The surface this nanobody covered, on a cytochrome c domain-containing protein from a Halothiobacillaceae bacterium, was made mostly of loops, with a few residues contributed by helices. All structures and binding outcomes here were computed, not measured.

Target sequence: MIKQIQTVFVMSLIGLFLNGMAYAADPGNGGQVYSRHCTTCHGDGGRGTMPGVPDFTRGQGLFKPNSDLISIIEQGKQIMPAYQGILSRGEMDDVVAYIRSMY

Starting nanobody: QVQLVESGGGLVQAGGSLRLSCAASGRTSGINRMGWFRQAPGKEREFVAAIKWSGGSTYYADSVKGRFTISRDNAKNTVYLQMNSLKPEDTAVYYCAAIDGETSGGKSQFKVYWGQGTQVTVSS

Numbering runs sequentially along each chain, not by an antibody scheme. Each round edited the parent, the best nanobody so far.

## Round 1: CDR3

With Ser108Ala and Gln109Leu, the nanobody ranked far higher and became the parent. The starting design could not be placed reliably, but now Ala108 lay against target Ile86, and Leu109 against target Arg36 and His37. Less polar side chains may have helped CDR3 settle, though neither edit was tested alone.

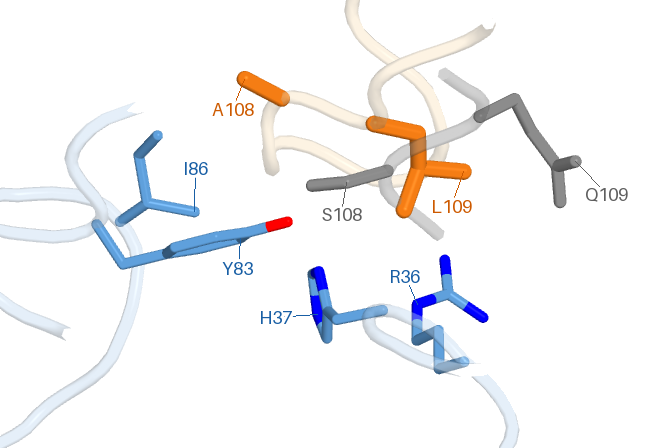
Ser108Ala and Gln109Leu, with old side chains gray, new ones orange, and target Arg36, His37, Tyr83 and Ile86 blue. Here and below, any dashes link polar atoms that lie close in one sampled model; the text counts only contacts that most of the models share.

## Round 2: CDR1 and CDR3

Arg33Gln and Phe110Asp scored far below the parent and left the pose uncertain. Arg33 had hydrogen-bonded to the target backbone at Gln75, Gln78 and Met80, while Phe110 had rested on target Pro81, Tyr83 and Ile86. Losing both arginine's reach and the aromatic ring was plausibly costly in this setting.

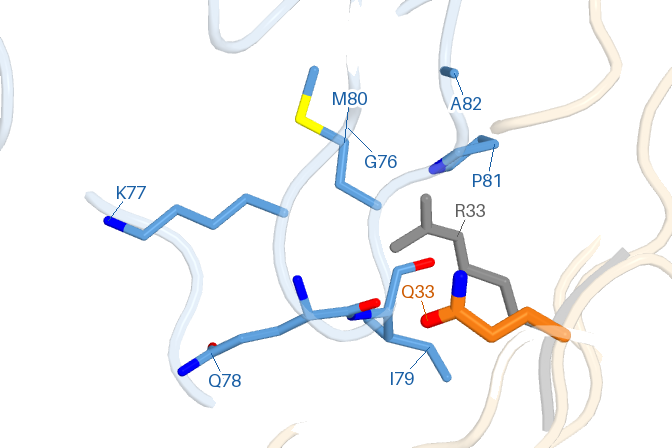
Arg33Gln laid onto the parent's pose, beside target Gly76 through Ala82.

## Round 3: CDR1

Asn32Leu with Arg33Gln ranked far lower, with no dependable pose. Asn32 had only grazed target Pro81, so the more evident sacrifice was again arginine's bonding, although the edits were not separated.

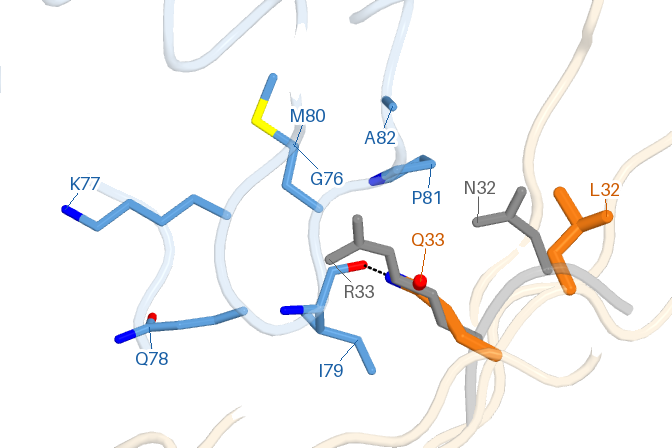
Asn32Leu and Arg33Gln beside target Gly76 through Ala82.

## Round 4: CDR1 and CDR3

Arg33Tyr and Phe110Val were computed to be strongly unfavorable. No reliable complex emerged. Tyrosine probably could not reproduce arginine's bonds to the target backbone, and valine offered less surface than phenylalanine to target Pro81, Tyr83 and Ile86.

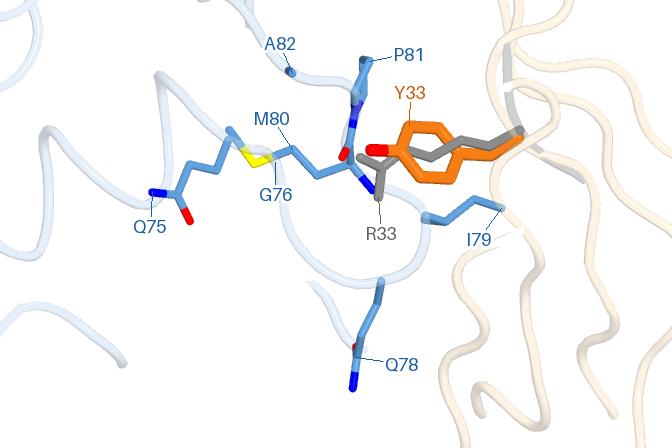
Arg33Tyr on the parent's pose, near target Gln75, Gln78 and Met80.

## Round 5: CDR3

Ile99Asn and Ser104Phe underperformed badly in silico. Asn99 traded isoleucine's packing on target Ile79 for a hydrogen bond to its backbone. Phe104 lost serine's main-chain bond to target Arg36 and found no lasting partner, while binder Leu109 left target Arg36 and His37. New polar contacts apparently did not repay these losses.

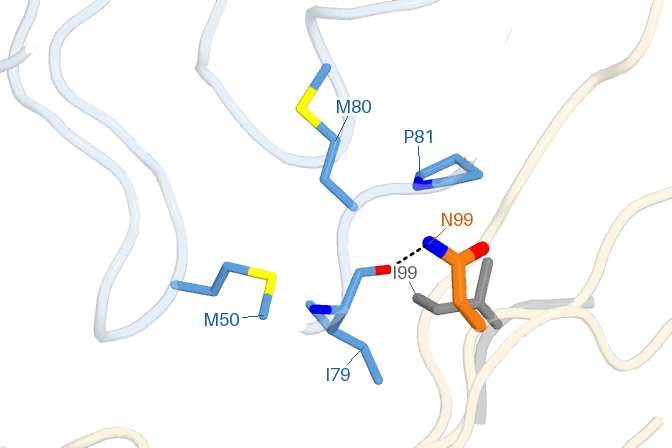
Ile99Asn among target Met50, Ile79, Met80 and Pro81.

## Round 6: CDR1 and CDR3

Asn32Leu, Arg33Gln and Phe110Asp together ranked higher and were carried forward. Leu32 sat more fully on target Pro81, and Gln33 kept the bonds to the target's Gln78 and Met80 backbone, while binder Lys52 took over at target Gln75. Asp110 gave up phenylalanine's hydrophobic seat, pairing backbone to backbone with target Arg36 and hydrogen-bonding to target His37 and Tyr83. Binder Val112 gained a main-chain bond to target Thr40, while binder Lys107 lost its salt bridge to target Glu91.

These edits had fared badly as pairs in rounds 2 and 3. Leu32 and Asp110 thus seemed to need each other alongside Gln33, perhaps to support a reseated CDR3.

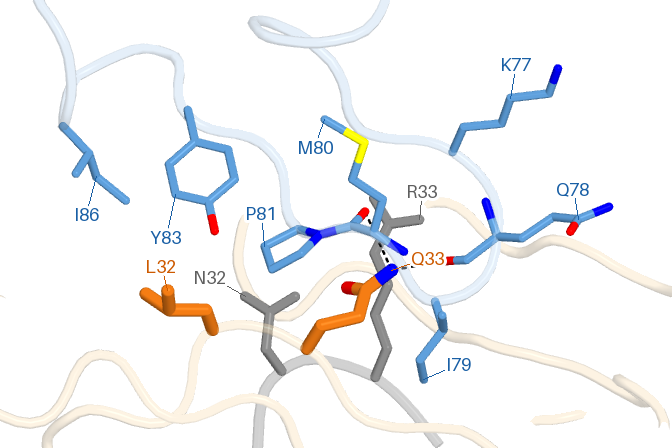
Asn32Leu and Arg33Gln near target Gln78, Ile79, Met80 and Pro81.

## Round 7: CDR1 and CDR3

Gln33Leu, Ala108Gly and Asp110Asn ranked far below the new parent, without a trustworthy pose. Leucine could not make glutamine's side-chain bonds to the target backbone, glycine may have loosened CDR3, and asparagine removed the charge beside target His37 and Tyr83. Which change mattered remained unclear.

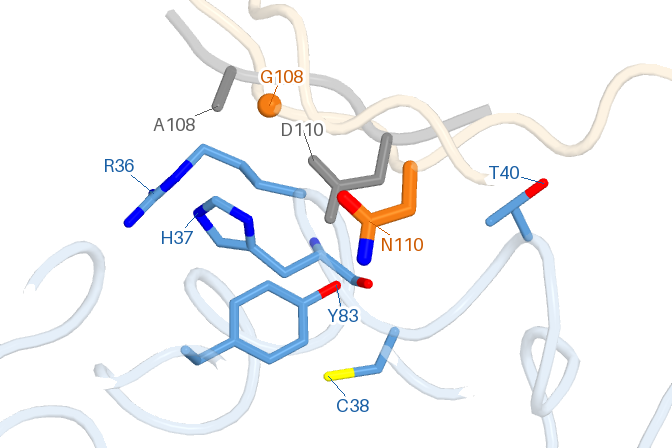
Asp110Asn and Ala108Gly on the parent's pose, near target Arg36, His37 and Tyr83.

## Round 8: CDR2 and CDR3

The variant carrying Lys52Ser, Ala108Asp and Val112His was predicted to bind much more weakly. Its placement was uncertain. Serine was probably too short to reach target Gln75 as lysine had, and histidine may have fitted poorly where valine had met target Thr40 and Met50.

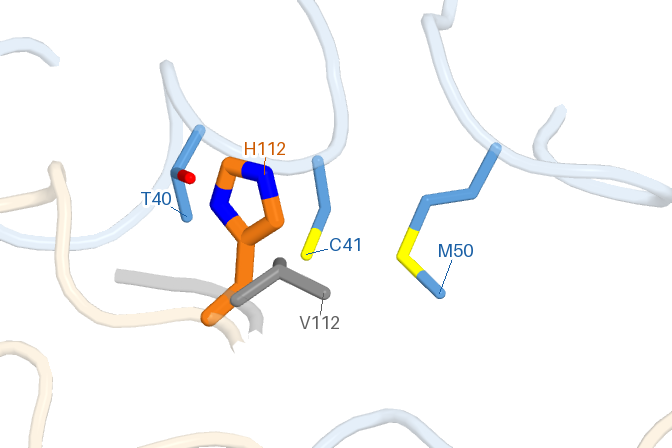
Val112His on the parent's pose, beside target Thr40, Cys41 and Met50.

## Round 9: CDR1 and CDR3

Gly35Arg and Val112Leu scored far below the parent and yielded no convincing complex. Gly35 had just brushed target Ile79, so arginine may have lacked room. Leucine also added length where valine had fitted against target Thr40 and Met50.

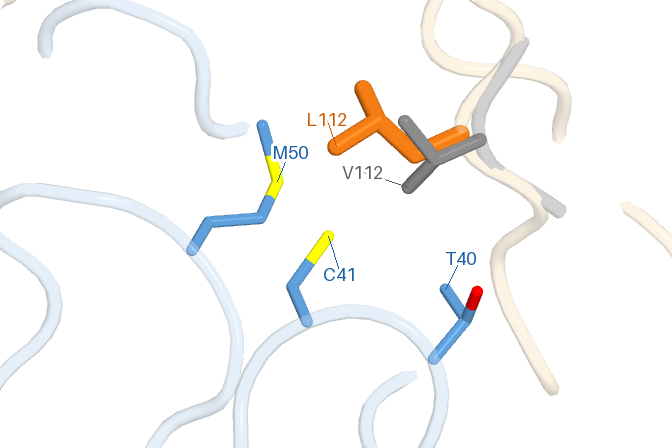
Val112Leu on the parent's pose, beside target Thr40, Cys41 and Met50.

## Round 10: CDR2 and CDR3

Tyr59Leu with Ala108Ser was computed to be highly unfavorable, leaving the pose unresolved. Tyr59 had bonded to the backbone of target Gly76 and lain along target Lys77 and Gln78, whereas Ala108 had made only glancing contact. The lost tyrosine was one possible cause, but it was not isolated.

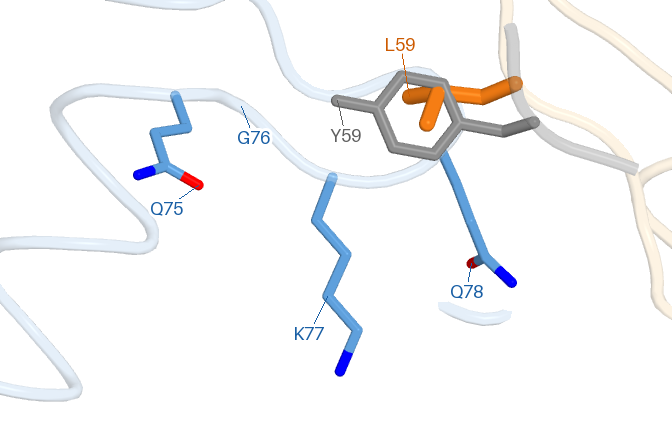
Tyr59Leu beside target Gln75 through Gln78.

## Round 11: CDR3

Gly101Leu and Leu109Val outperformed the parent in silico, and both were kept. Gly101 had lacked a steady partner, but Leu101 reached target Ile86. Val109 settled against target Arg36, which leucine had only skimmed. The added packing plausibly outweighed bringing binder Lys107 close to that arginine's like charge.

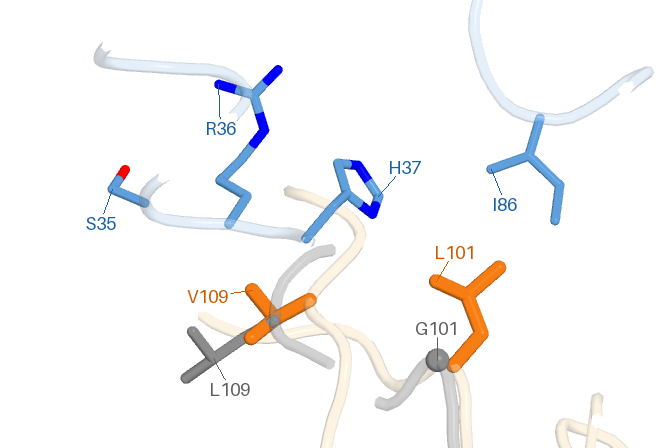
Gly101Leu and Leu109Val with target Ser35, Arg36, His37 and Ile86.

## Round 12: All three CDRs

With Gln33Ile, Tyr59Ser and Asp110Ser, the nanobody was predicted to bind more tightly and became the parent. Ile33 lost glutamine's hydrogen bonds but stayed on target Ile79 and Pro81, a natural match for an aliphatic side chain. Ser59 retained little of tyrosine's contact with target Gln78. Ser110 preserved the bonds to target Arg36, His37 and Tyr83, and binder Ala108 gained a main-chain bond to that histidine. Hydrogen bonding at binder position 33, a ring at 59 and a charge at 110 all appeared dispensable in this combination.

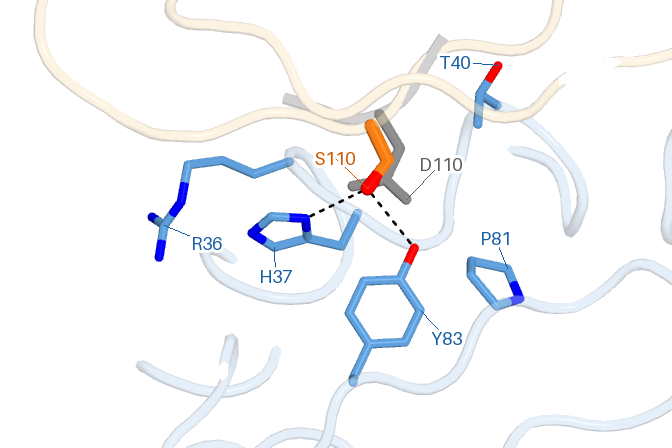
Asp110Ser among target Arg36, His37, Thr40, Pro81 and Tyr83.

## Round 13: CDR1 and CDR3

Leu32Trp, Ala97Ser and Val112His ranked far lower and could not be placed with confidence. Tryptophan may have crowded leucine's spot on target Pro81 and Ile86, while the other edits put polar groups near target Met50. Val112His had now featured in two large losses, though never alone.

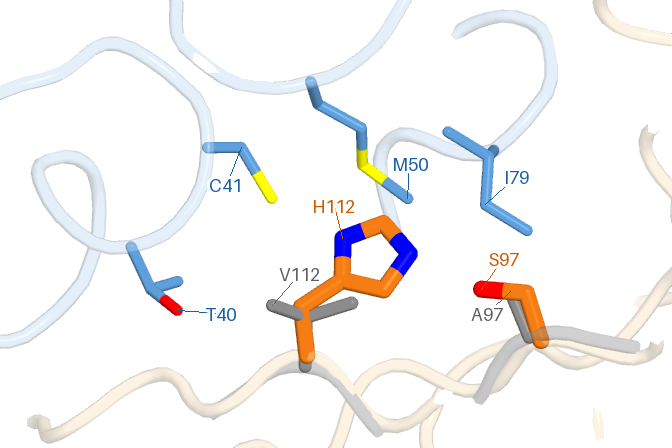
Val112His and Ala97Ser on the parent's pose, near target Thr40, Met50 and Ile79.

## Round 14: CDR1 and CDR3

Ile33Leu, Ala97Ile and Ser110Gly greatly underperformed in silico. Leu33 kept isoleucine's partners, but Gly110 lost the hydrogen bonds to target His37 and Tyr83. Ile97 pressed on target Ile79, while binder Phe47 and Ala50 came away from it and binder Phe37 left target Pro51. The extra bulk may have propped that face of the nanobody off the target.

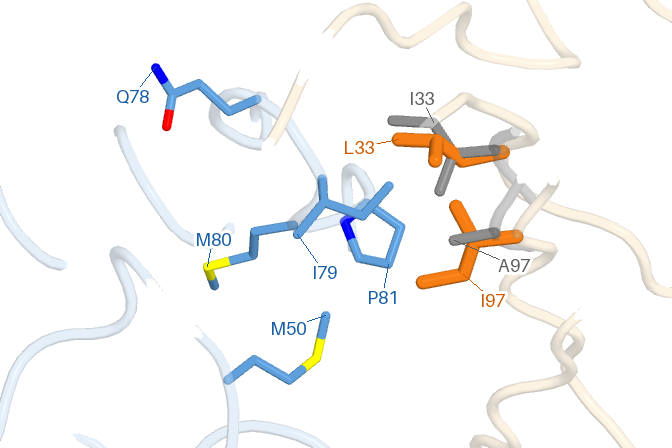
Ile33Leu and Ala97Ile near target Met50, Ile79 and Pro81.

## Round 15: CDR1 and CDR3

Much weaker binding was predicted for Leu32Asn with Ser110Met. Asn32 scarcely reached target Pro81 and lost target Ile86, as did binder Leu101. Met110 lay against target Thr40, Cys41 and Pro81 but abandoned serine's hydrogen bonds, and its new packing apparently could not offset the combined losses.

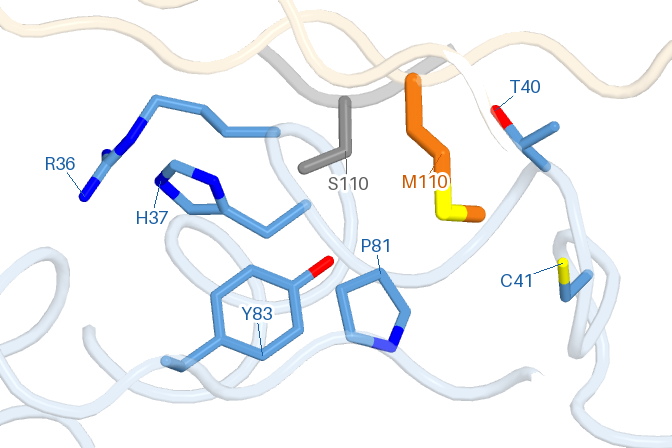
Ser110Met among target Arg36, His37, Thr40, Cys41, Pro81 and Tyr83.

## Round 16: CDR3

Ala97Pro, Leu101Phe and Ala108Val scored far below the parent, with no settled pose. Proline may have distorted the base of CDR3, or larger side chains may have disturbed Leu101's fit on target Ile86 and Ala108's main-chain bond to target His37. The contacts could not distinguish these possibilities.

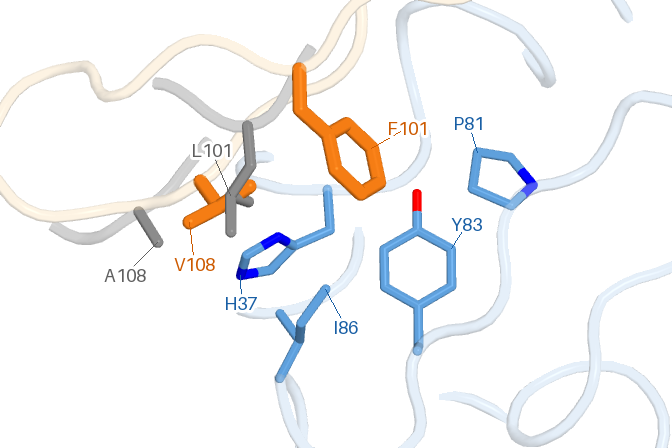
Leu101Phe and Ala108Val on the parent's pose, near target His37, Pro81, Tyr83 and Ile86.

## What the predictions favored

The best design came from round 12, carried the accumulated edits of rounds 1, 6, 11 and 12, and ranked far above the start, with a confidently predicted interface.

Final nanobody: QVQLVESGGGLVQAGGSLRLSCAASGRTSGILIMGWFRQAPGKEREFVAAIKWSGGSTSYADSVKGRFTISRDNAKNTVYLQMNSLKPEDTAVYYCAAIDLETSGGKAVSKVYWGQGTQVTVSS

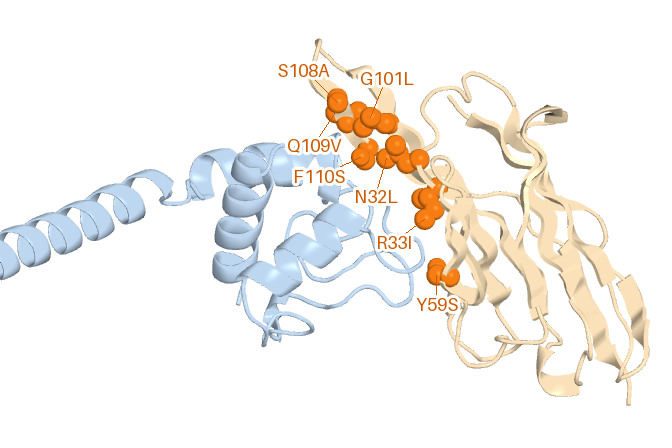
The final complex, with the target pale blue, the binder pale orange, and side chains that differ from the start as orange spheres.

The predictions favored aliphatic cover over the target's Ile79, Pro81 and Ile86, supplied by binder Leu32, Ile33, Ile99 and Leu101. The nanobody's framework aromatics Phe37, Phe47 and Trp114 extended that cover across target Met50, Pro51 and Ile79.

Beside this patch, they favored a small hydrogen-bonding side chain, serine or aspartate, at binder position 110, facing target His37 and Tyr83. The backbones of binder residues 108, 110 and 112 bonded to target His37, Arg36 and Thr40, respectively, and compact alanine and valine side chains served at 108, 109 and 112.

They disfavored variants with more bulk at binder positions 35, 97 or 112, large aromatics at 32 or 101, asparagine at 99, or glycine or methionine at 110. Because every round combined edits, these preferences were tentative for any one position and could depend on its neighbors.